Antibody variants against the HigA family addiction module antidote protein

Target, the HigA family addiction module antidote protein: MLQHAAHPGEVLKDELEELGITPTELARQIDVPANRMSQIIQGKRSITGDTALRLGHWFKTDPQFWMNLQAQFDLVAAQETAGETIQALPTRPTEQGASTQPR

Starting antibody Fv, numbered sequentially along each chain: VH: EVQLVQSGAEVKKPGASVKVSCKASGYYFTLYLMHWVRQAPGQGLEWIGYIDPGSGGTTYRRKFQGRVTMTADTSTSTVYMELSSLRSEDTAVYYCARPLTLVLLAPLAYWGQGTLVTVSS VL: DVQVTQSPSSLSASVGDRVTITCRSSQSVRDSYGDDLLSWYLHKPGKAPQLLIYEASNLASGVPDRFSGSGSGTDFTLTISSLQPEDFATYYCQQSVSNPWTFGQGTKVEIK

Folding the sequences together gives this model.
Amino acid sequence: MLQHAAHPGEVLKDELEELGITPTELARQIDVPANRMSQIIQGKRSITGDTALRLGHWFKTDPQFWMNLQAQFDLVAAQETAGETIQALPTRPTEQGASTQPR
Amino acid sequence: EVQLVQSGAEVKKPGASVKVSCKASGYYFTLYLMHWVRQAPGQGLEWIGYIDPGSGGTTYRRKFQGRVTMTADTSTSTVYMELSSLRSEDTAVYYCARPLTLVLLAPLAYWGQGTLVTVSS
Amino acid sequence: DVQVTQSPSSLSASVGDRVTITCRSSQSVRDSYGDDLLSWYLHKPGKAPQLLIYEASNLASGVPDRFSGSGSGTDFTLTISSLQPEDFATYYCQQSVSNPWTFGQGTKVEIK
């Protein structure tokens, strides 16, 4: 079900390149440390709710877009790393014995 | 590098259908809309509509609703535009185009090379 | 529908000339954020259109700075400060504020 997910930092970098603004200048305009911006673009730091709100404001887009992008990326990365191992784990039991007690 | 490569020219008879492909590369295919625009000989540019490759959702200019179908294949990063019940006035160069940014109303920054569709009896 | 109308429909000019093309929309092209969603394209026969200006005045990446856009609301202008040989083409304005997206009729810039 999960497809190859977009890297949030690469998406952010690509959007900035299209608009002709550097990551350093964006960081200044949204009042975040330039090091934080660099780490996000490199994929070393996740986009948090605070950062998503600042990006959404600046880009004039729904900040939920950035949170969804990060969440999908995280799920696909986890699937690639541990998916087969996780698939082999048990699921919760559907029934315990012949019946459940009433009430 | 963003690239949009379209299928080759087509010659069709009136009443037939044509399906033009647009293969995308160099970007996250499902994050950007894909628009279609055409230009008939001696005419200006005419917007047809767009598809969201991530959801399959489409929006068509009203004059084309009922005759145009856009689809996307995420496994090949390819968008298709099919135009049915062809008429001579559908003779045009058809372009696929990707917006500049992810914003819904962003202008069209990247264009395919165009596909000439000729409708003649 | 929002109509956009260009003027002139054609013009003749020489290399080095300053060229001005106007675009007027039948309704405001301003979105809810206050941005004017008007773009300018260059189109040469046998080639794909090229985005020049977006949001009325922003120069697209890779476009020479002899191109500039101005205006707001309903009246817009594309200016080429010093026409070059590669600038002989048809220019289109386009609004993207509402469905259908509409292009102007085009302005053909020809060599004199």

All structures and changes in binding were predicted by a computational model, and none was measured.

The first design was heavy L100Y + Y110N, in CDR-H3. Both original residues lay against target E18, and the tyrosine also hydrogen-bonded to it. With the pair in place, the binder was predicted to underperform the start by a wide margin. It could not be placed reliably on the target, so there were no new contacts to read, and neither change could be blamed alone.

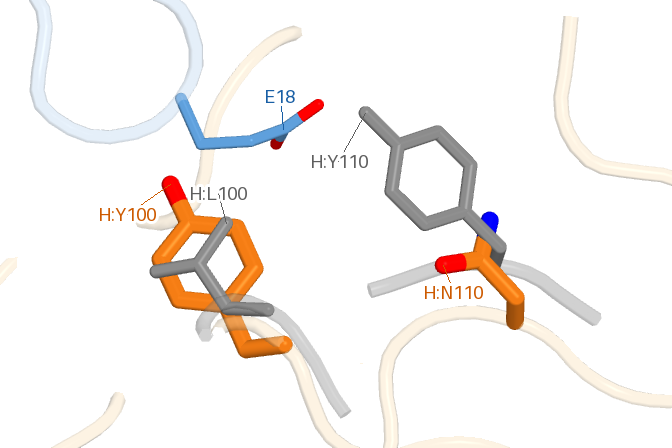
Heavy L100Y + Y110N beside target E18, with old side chains in gray, new ones in orange and target residues in blue. Throughout, dashed lines are the polar contacts of just the one model drawn; a bond that most other predictions lack is treated as absent in the text.

Heavy A109K replaced a CDR-H3 alanine that had no lasting contact with the target. The predicted verdict was stabilizing for binding, and this became the working design. The lysine only grazed target E18, so the benefit may have come from general attraction to the acidic helix there.

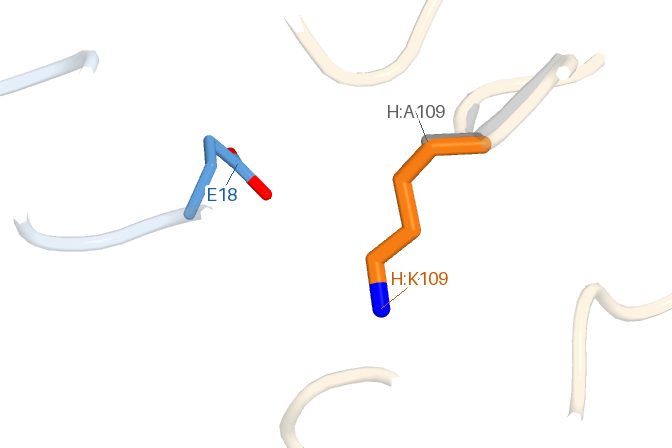
Heavy A109K near target E18.

Heavy L102P changed a CDR-H3 leucine that rested on target E15 and F65 and hydrogen-bonded to E15 through its backbone. The model suggested that this severely hindered recognition of the target. No dependable pose emerged. Proline lacks an amide hydrogen and restricts the backbone, so it probably disrupted the bond to E15.

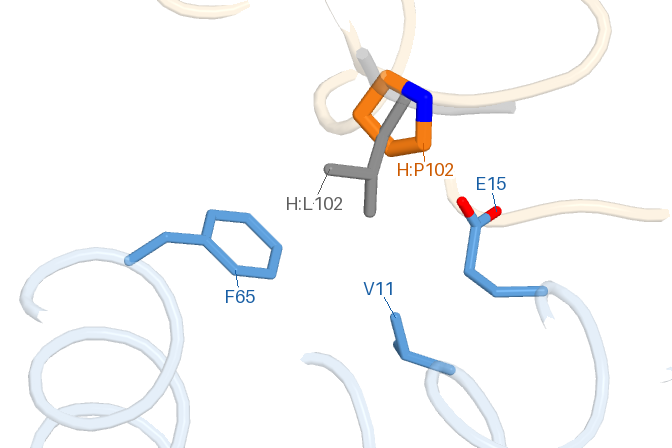
Heavy L102P laid onto the earlier design's pose, with target V11, E15 and F65.

Heavy Y110G removed the side chain that lay against target E18 and hydrogen-bonded to it. The binder's predicted hold loosened. Glycine made no persistent contact, and heavy T101 left target E15, although light D31 gained a salt bridge to target K60. Losing the ring and its hydroxyl was the likely cost.

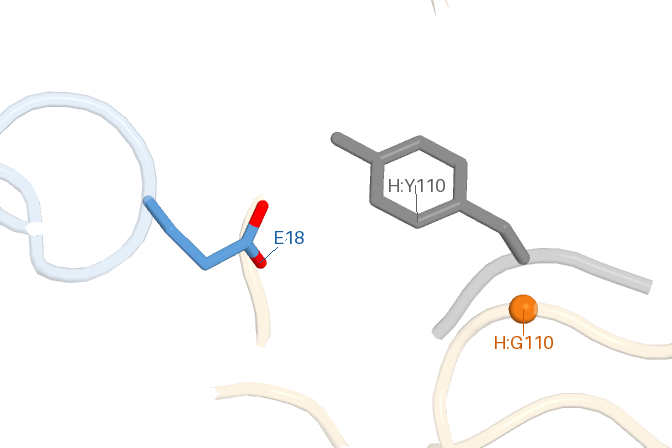
Heavy Y110G beside target E18.

Heavy Y28P replaced a CDR-H1 tyrosine that covered target A6, E10 and V11 and hydrogen-bonded to E10 and the backbone of target H7. Judged against the working design, the modelled hold was far looser. Proline kept none of these contacts, and a new salt bridge from light D31 to target K60 did not compensate. The tyrosine appeared to anchor this end of the site by combining a broad surface with a polar tip.

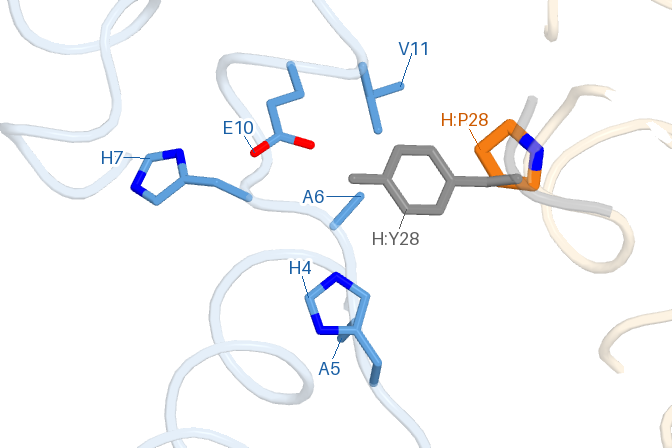
Heavy Y28P with target H4, A5, A6, H7, E10 and V11.

Heavy Y32N + K109H altered a CDR-H1 tyrosine that touched and hydrogen-bonded to target E15, along with the lysine at the edge of target E18. With both in place, the binder was predicted to fall far short of the working design. The histidine still grazed E18, but the asparagine lost E15, probably for lack of reach. Heavy Y28 also lost its bond to target H7, and heavy L31 left target V11. This suggested a wider disturbance of CDR-H1, though the reduced charge at heavy 109 may have contributed.

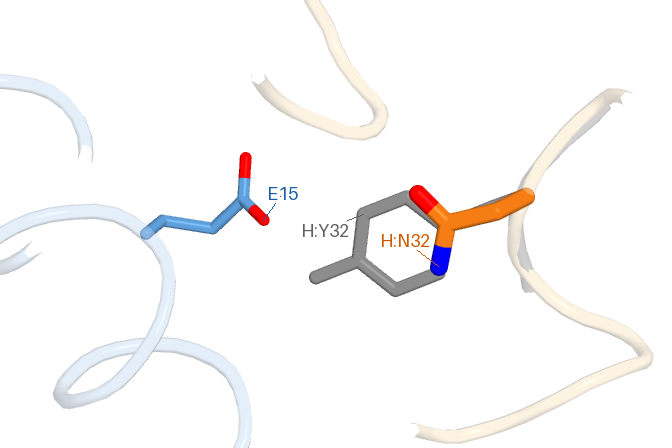
Heavy Y32N beside target E15.

Heavy D52N neutralized a CDR-H2 aspartate with no regular target contact. The computed verdict was neutral for binding, and the change was not kept. The asparagine also stayed clear of the target, which probably explained the indifference.

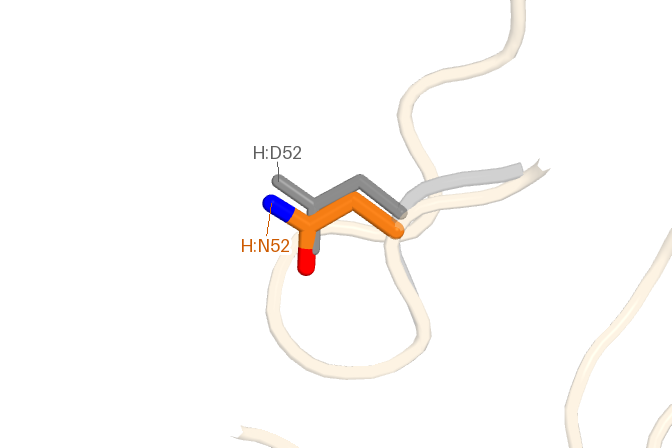
Heavy D52N, with no target residue near enough to draw.

Heavy Y110K put a positive charge in place of the tyrosine that leaned on and hydrogen-bonded to target E18. The model suggested that this hindered recognition. The lysine did form a salt bridge with E18. A flexible side chain that must shed water to pair its charge was apparently worth less here than the ring and hydroxyl.

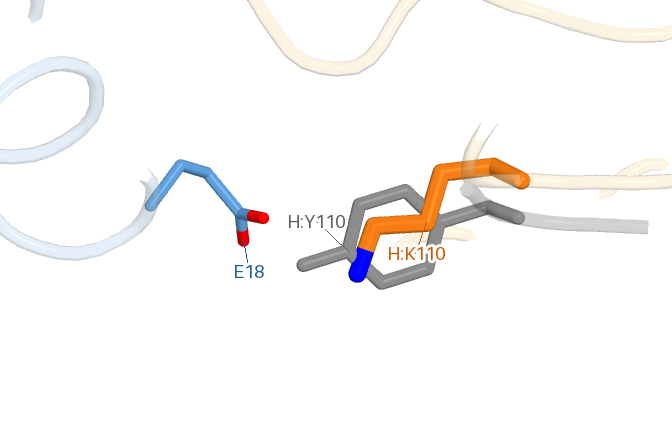
Heavy Y110K beside target E18.

Heavy L100N + light Y33Q changed the leucine against target E18 and a CDR-L1 tyrosine against target K60. The predicted hold loosened sharply. Both amides kept those partners, and contacts formed from heavy L31 to target F65, heavy K109 to E18 and light D31 to K60. However, heavy Y110 no longer lay against E18, nor heavy T101 against target E15. Polar replacements may have packed less favorably, but the contacts did not explain so large a drop.

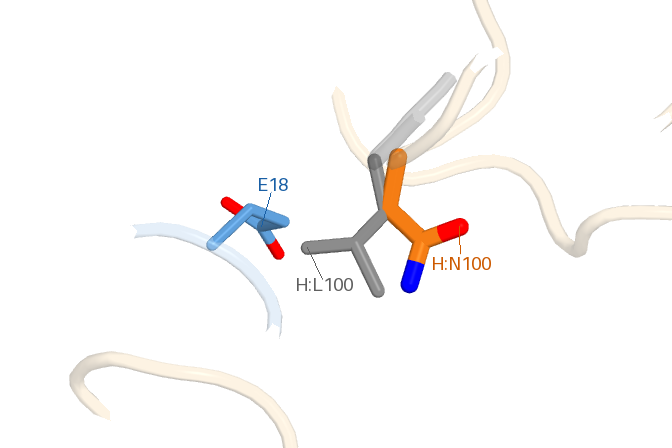
Heavy L100N beside target E18.

Heavy L104P + light S61K changed a CDR-H3 leucine with no consistent target contact and a CDR-L2 serine that brushed target E18. Against the working design, the predicted hold was firmer, and both changes were carried forward. The proline stayed off the target, while the lysine lightly touched target E17 and E18. Charge attraction or a stiffer loop could have helped, but their shares could not be separated.

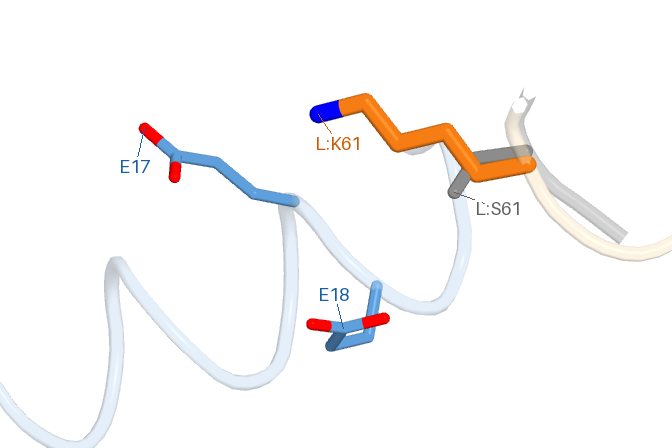
Light S61K near target E17 and E18.

Heavy L102Y enlarged the leucine that met target E15 and F65. With it in place, the binder was predicted to roughly match the working design, and leucine was retained. The tyrosine preserved those contacts, including the backbone bond to E15, reached target F59, T61 and W66, and hydrogen-bonded to W66. Heavy V103 gained F59 as heavy T101 lost E15. The site evidently had room for a ring, but extra contacts brought no clear computed gain.

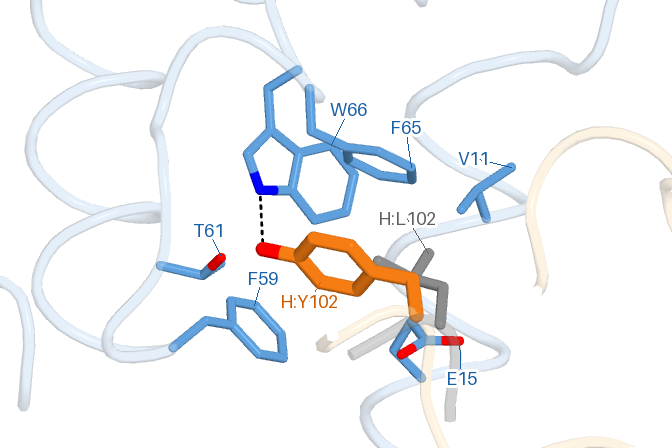
Heavy L102Y among target V11, E15, F59, T61, F65 and W66.

Heavy V103Y replaced a CDR-H3 valine that sat against target T61. The model suggested that this enhanced recognition, and it joined the working design. The tyrosine lay against target K60, which gained salt bridges from light D31 and E55. Heavy L102 reached target W66, while heavy T101 lost target E15. The ring may have supported the lysine's hydrocarbon stem, holding its charged tip among the light-chain carboxylates.

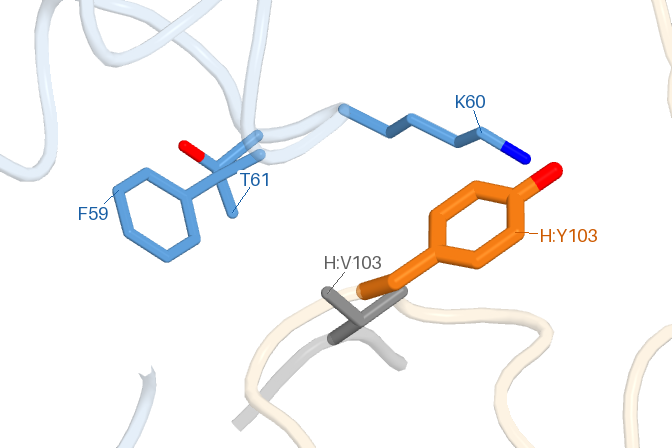
Heavy V103Y with target F59, K60 and T61.

Heavy Y103F + L105R removed the hydroxyl from the tyrosine on target K60 and replaced a CDR-H3 leucine that had no lasting target contact. The predicted verdict was destabilizing for binding. The phenylalanine left K60 and only skimmed target F59 and T61, the arginine found no stable partner, and heavy L31 lost target F65. The hydroxyl may have helped position the ring, though the arginine could also have unsettled the loop.

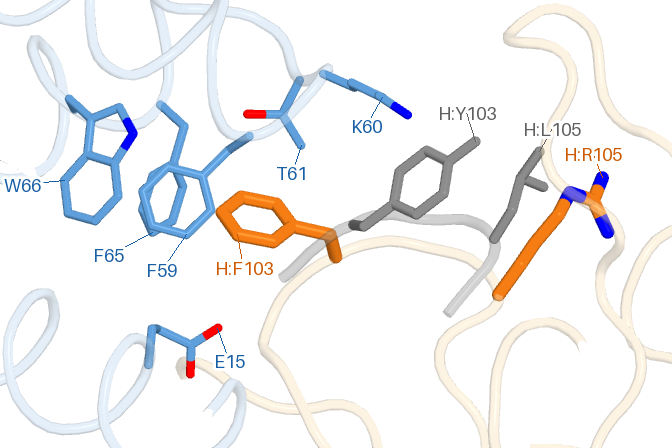
Heavy Y103F + L105R with target E15, F59, K60, T61, F65 and W66.

Heavy Y32H + light D35N changed the tyrosine hydrogen-bonded to target E15 and a CDR-L1 aspartate salt-bridged to target K60. In the model, the pair hindered recognition. The histidine scarcely reached E15, the asparagine touched K60 without pairing its charge, and heavy L102 lost target W66. Either missing polar interaction could have accounted for the decline.

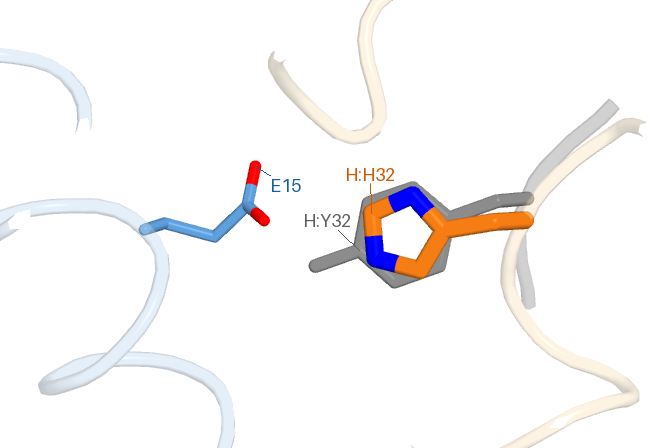
Heavy Y32H beside target E15.

Heavy L31T shortened a CDR-H1 leucine nestled against target V11, F65 and L69. The binder's computed hold loosened. Threonine retained only F65, and was probably too small and polar to cover this hydrophobic patch.

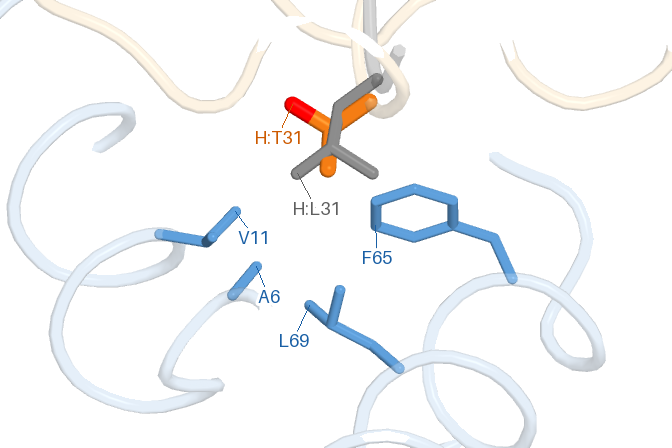
Heavy L31T with target A6, V11, F65 and L69.

Light E55Y replaced the CDR-L2 glutamate that formed a salt bridge with target K60. Compared with the working design, the predicted hold was looser. The tyrosine made only glancing contact with K60, suggesting that the negative charge was what mattered here.

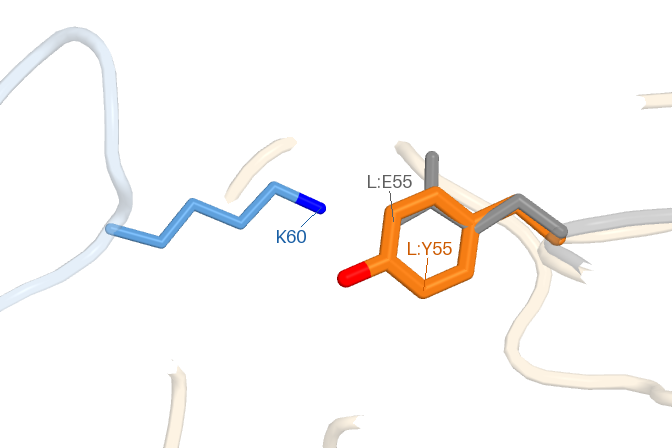
Light E55Y beside target K60.

Heavy L102T changed the leucine that now touched target E15, F65 and W66. With it in place, the binder was predicted to underperform the working design. Threonine kept F65 and the backbone bond to E15 and added a further hydrogen bond to E15, which heavy T101 also regained. Contact with W66 was lost, however. The polar gain apparently did not repay the loss of hydrophobic bulk.

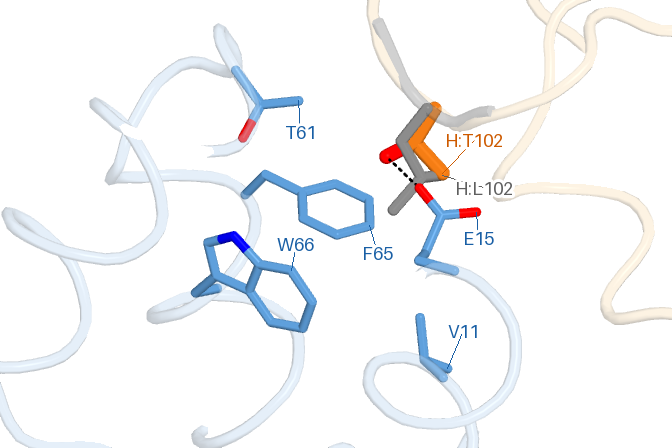
Heavy L102T among target V11, E15, T61, F65 and W66.

The best design overall carried heavy V103Y + L104P + A109K and light S61K. It had a confidently modelled interface and was predicted to bind far better than the start.

Final sequence: VH: EVQLVQSGAEVKKPGASVKVSCKASGYYFTLYLMHWVRQAPGQGLEWIGYIDPGSGGTTYRRKFQGRVTMTADTSTSTVYMELSSLRSEDTAVYYCARPLTLYPLAPLKYWGQGTLVTVSS VL: DVQVTQSPSSLSASVGDRVTITCRSSQSVRDSYGDDLLSWYLHKPGKAPQLLIYEASNLAKGVPDRFSGSGSGTDFTLTISSLQPEDFATYYCQQSVSNPWTFGQGTKVEIK

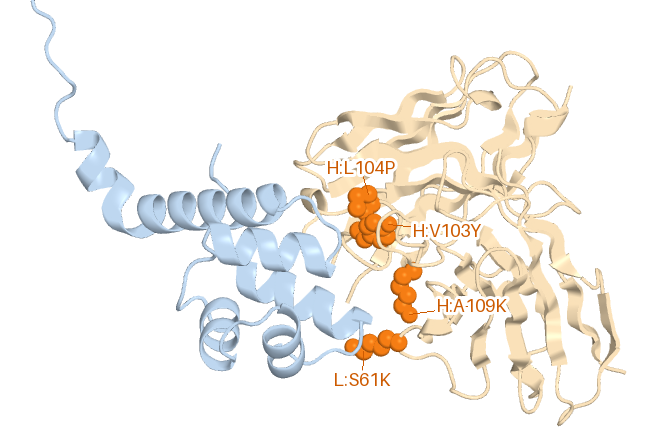
The final complex, with the target in pale blue, the binder in pale orange and side chains that differ from the start as orange spheres.

On the heavy chain, the predictions favored tyrosines that both packed and hydrogen-bonded: Y28 at target H7 and E10, Y110 at target E18 and, on evidence from paired changes only, Y32 at target E15. The target's hydrophobic patch of V11, F65, W66 and L69 favored leucine at heavy 31 and a bulky residue at heavy 102, either leucine or tyrosine, with its backbone free to bond to E15. Heavy L100 also looked worth keeping, though it was never changed alone.

Around target K60, the predictions favored tyrosine at heavy 103 and acidic light-chain partners, most clearly E55 and probably D35. Near target E17 and E18 they favored lysine at the rim, at heavy 109 and possibly light 61, but not in place of heavy Y110. They argued against proline at heavy 28 or 102, although it was tolerated at heavy 104, off the interface, and against trading large contact residues for small or polar ones, even when that added a hydrogen bond or salt bridge.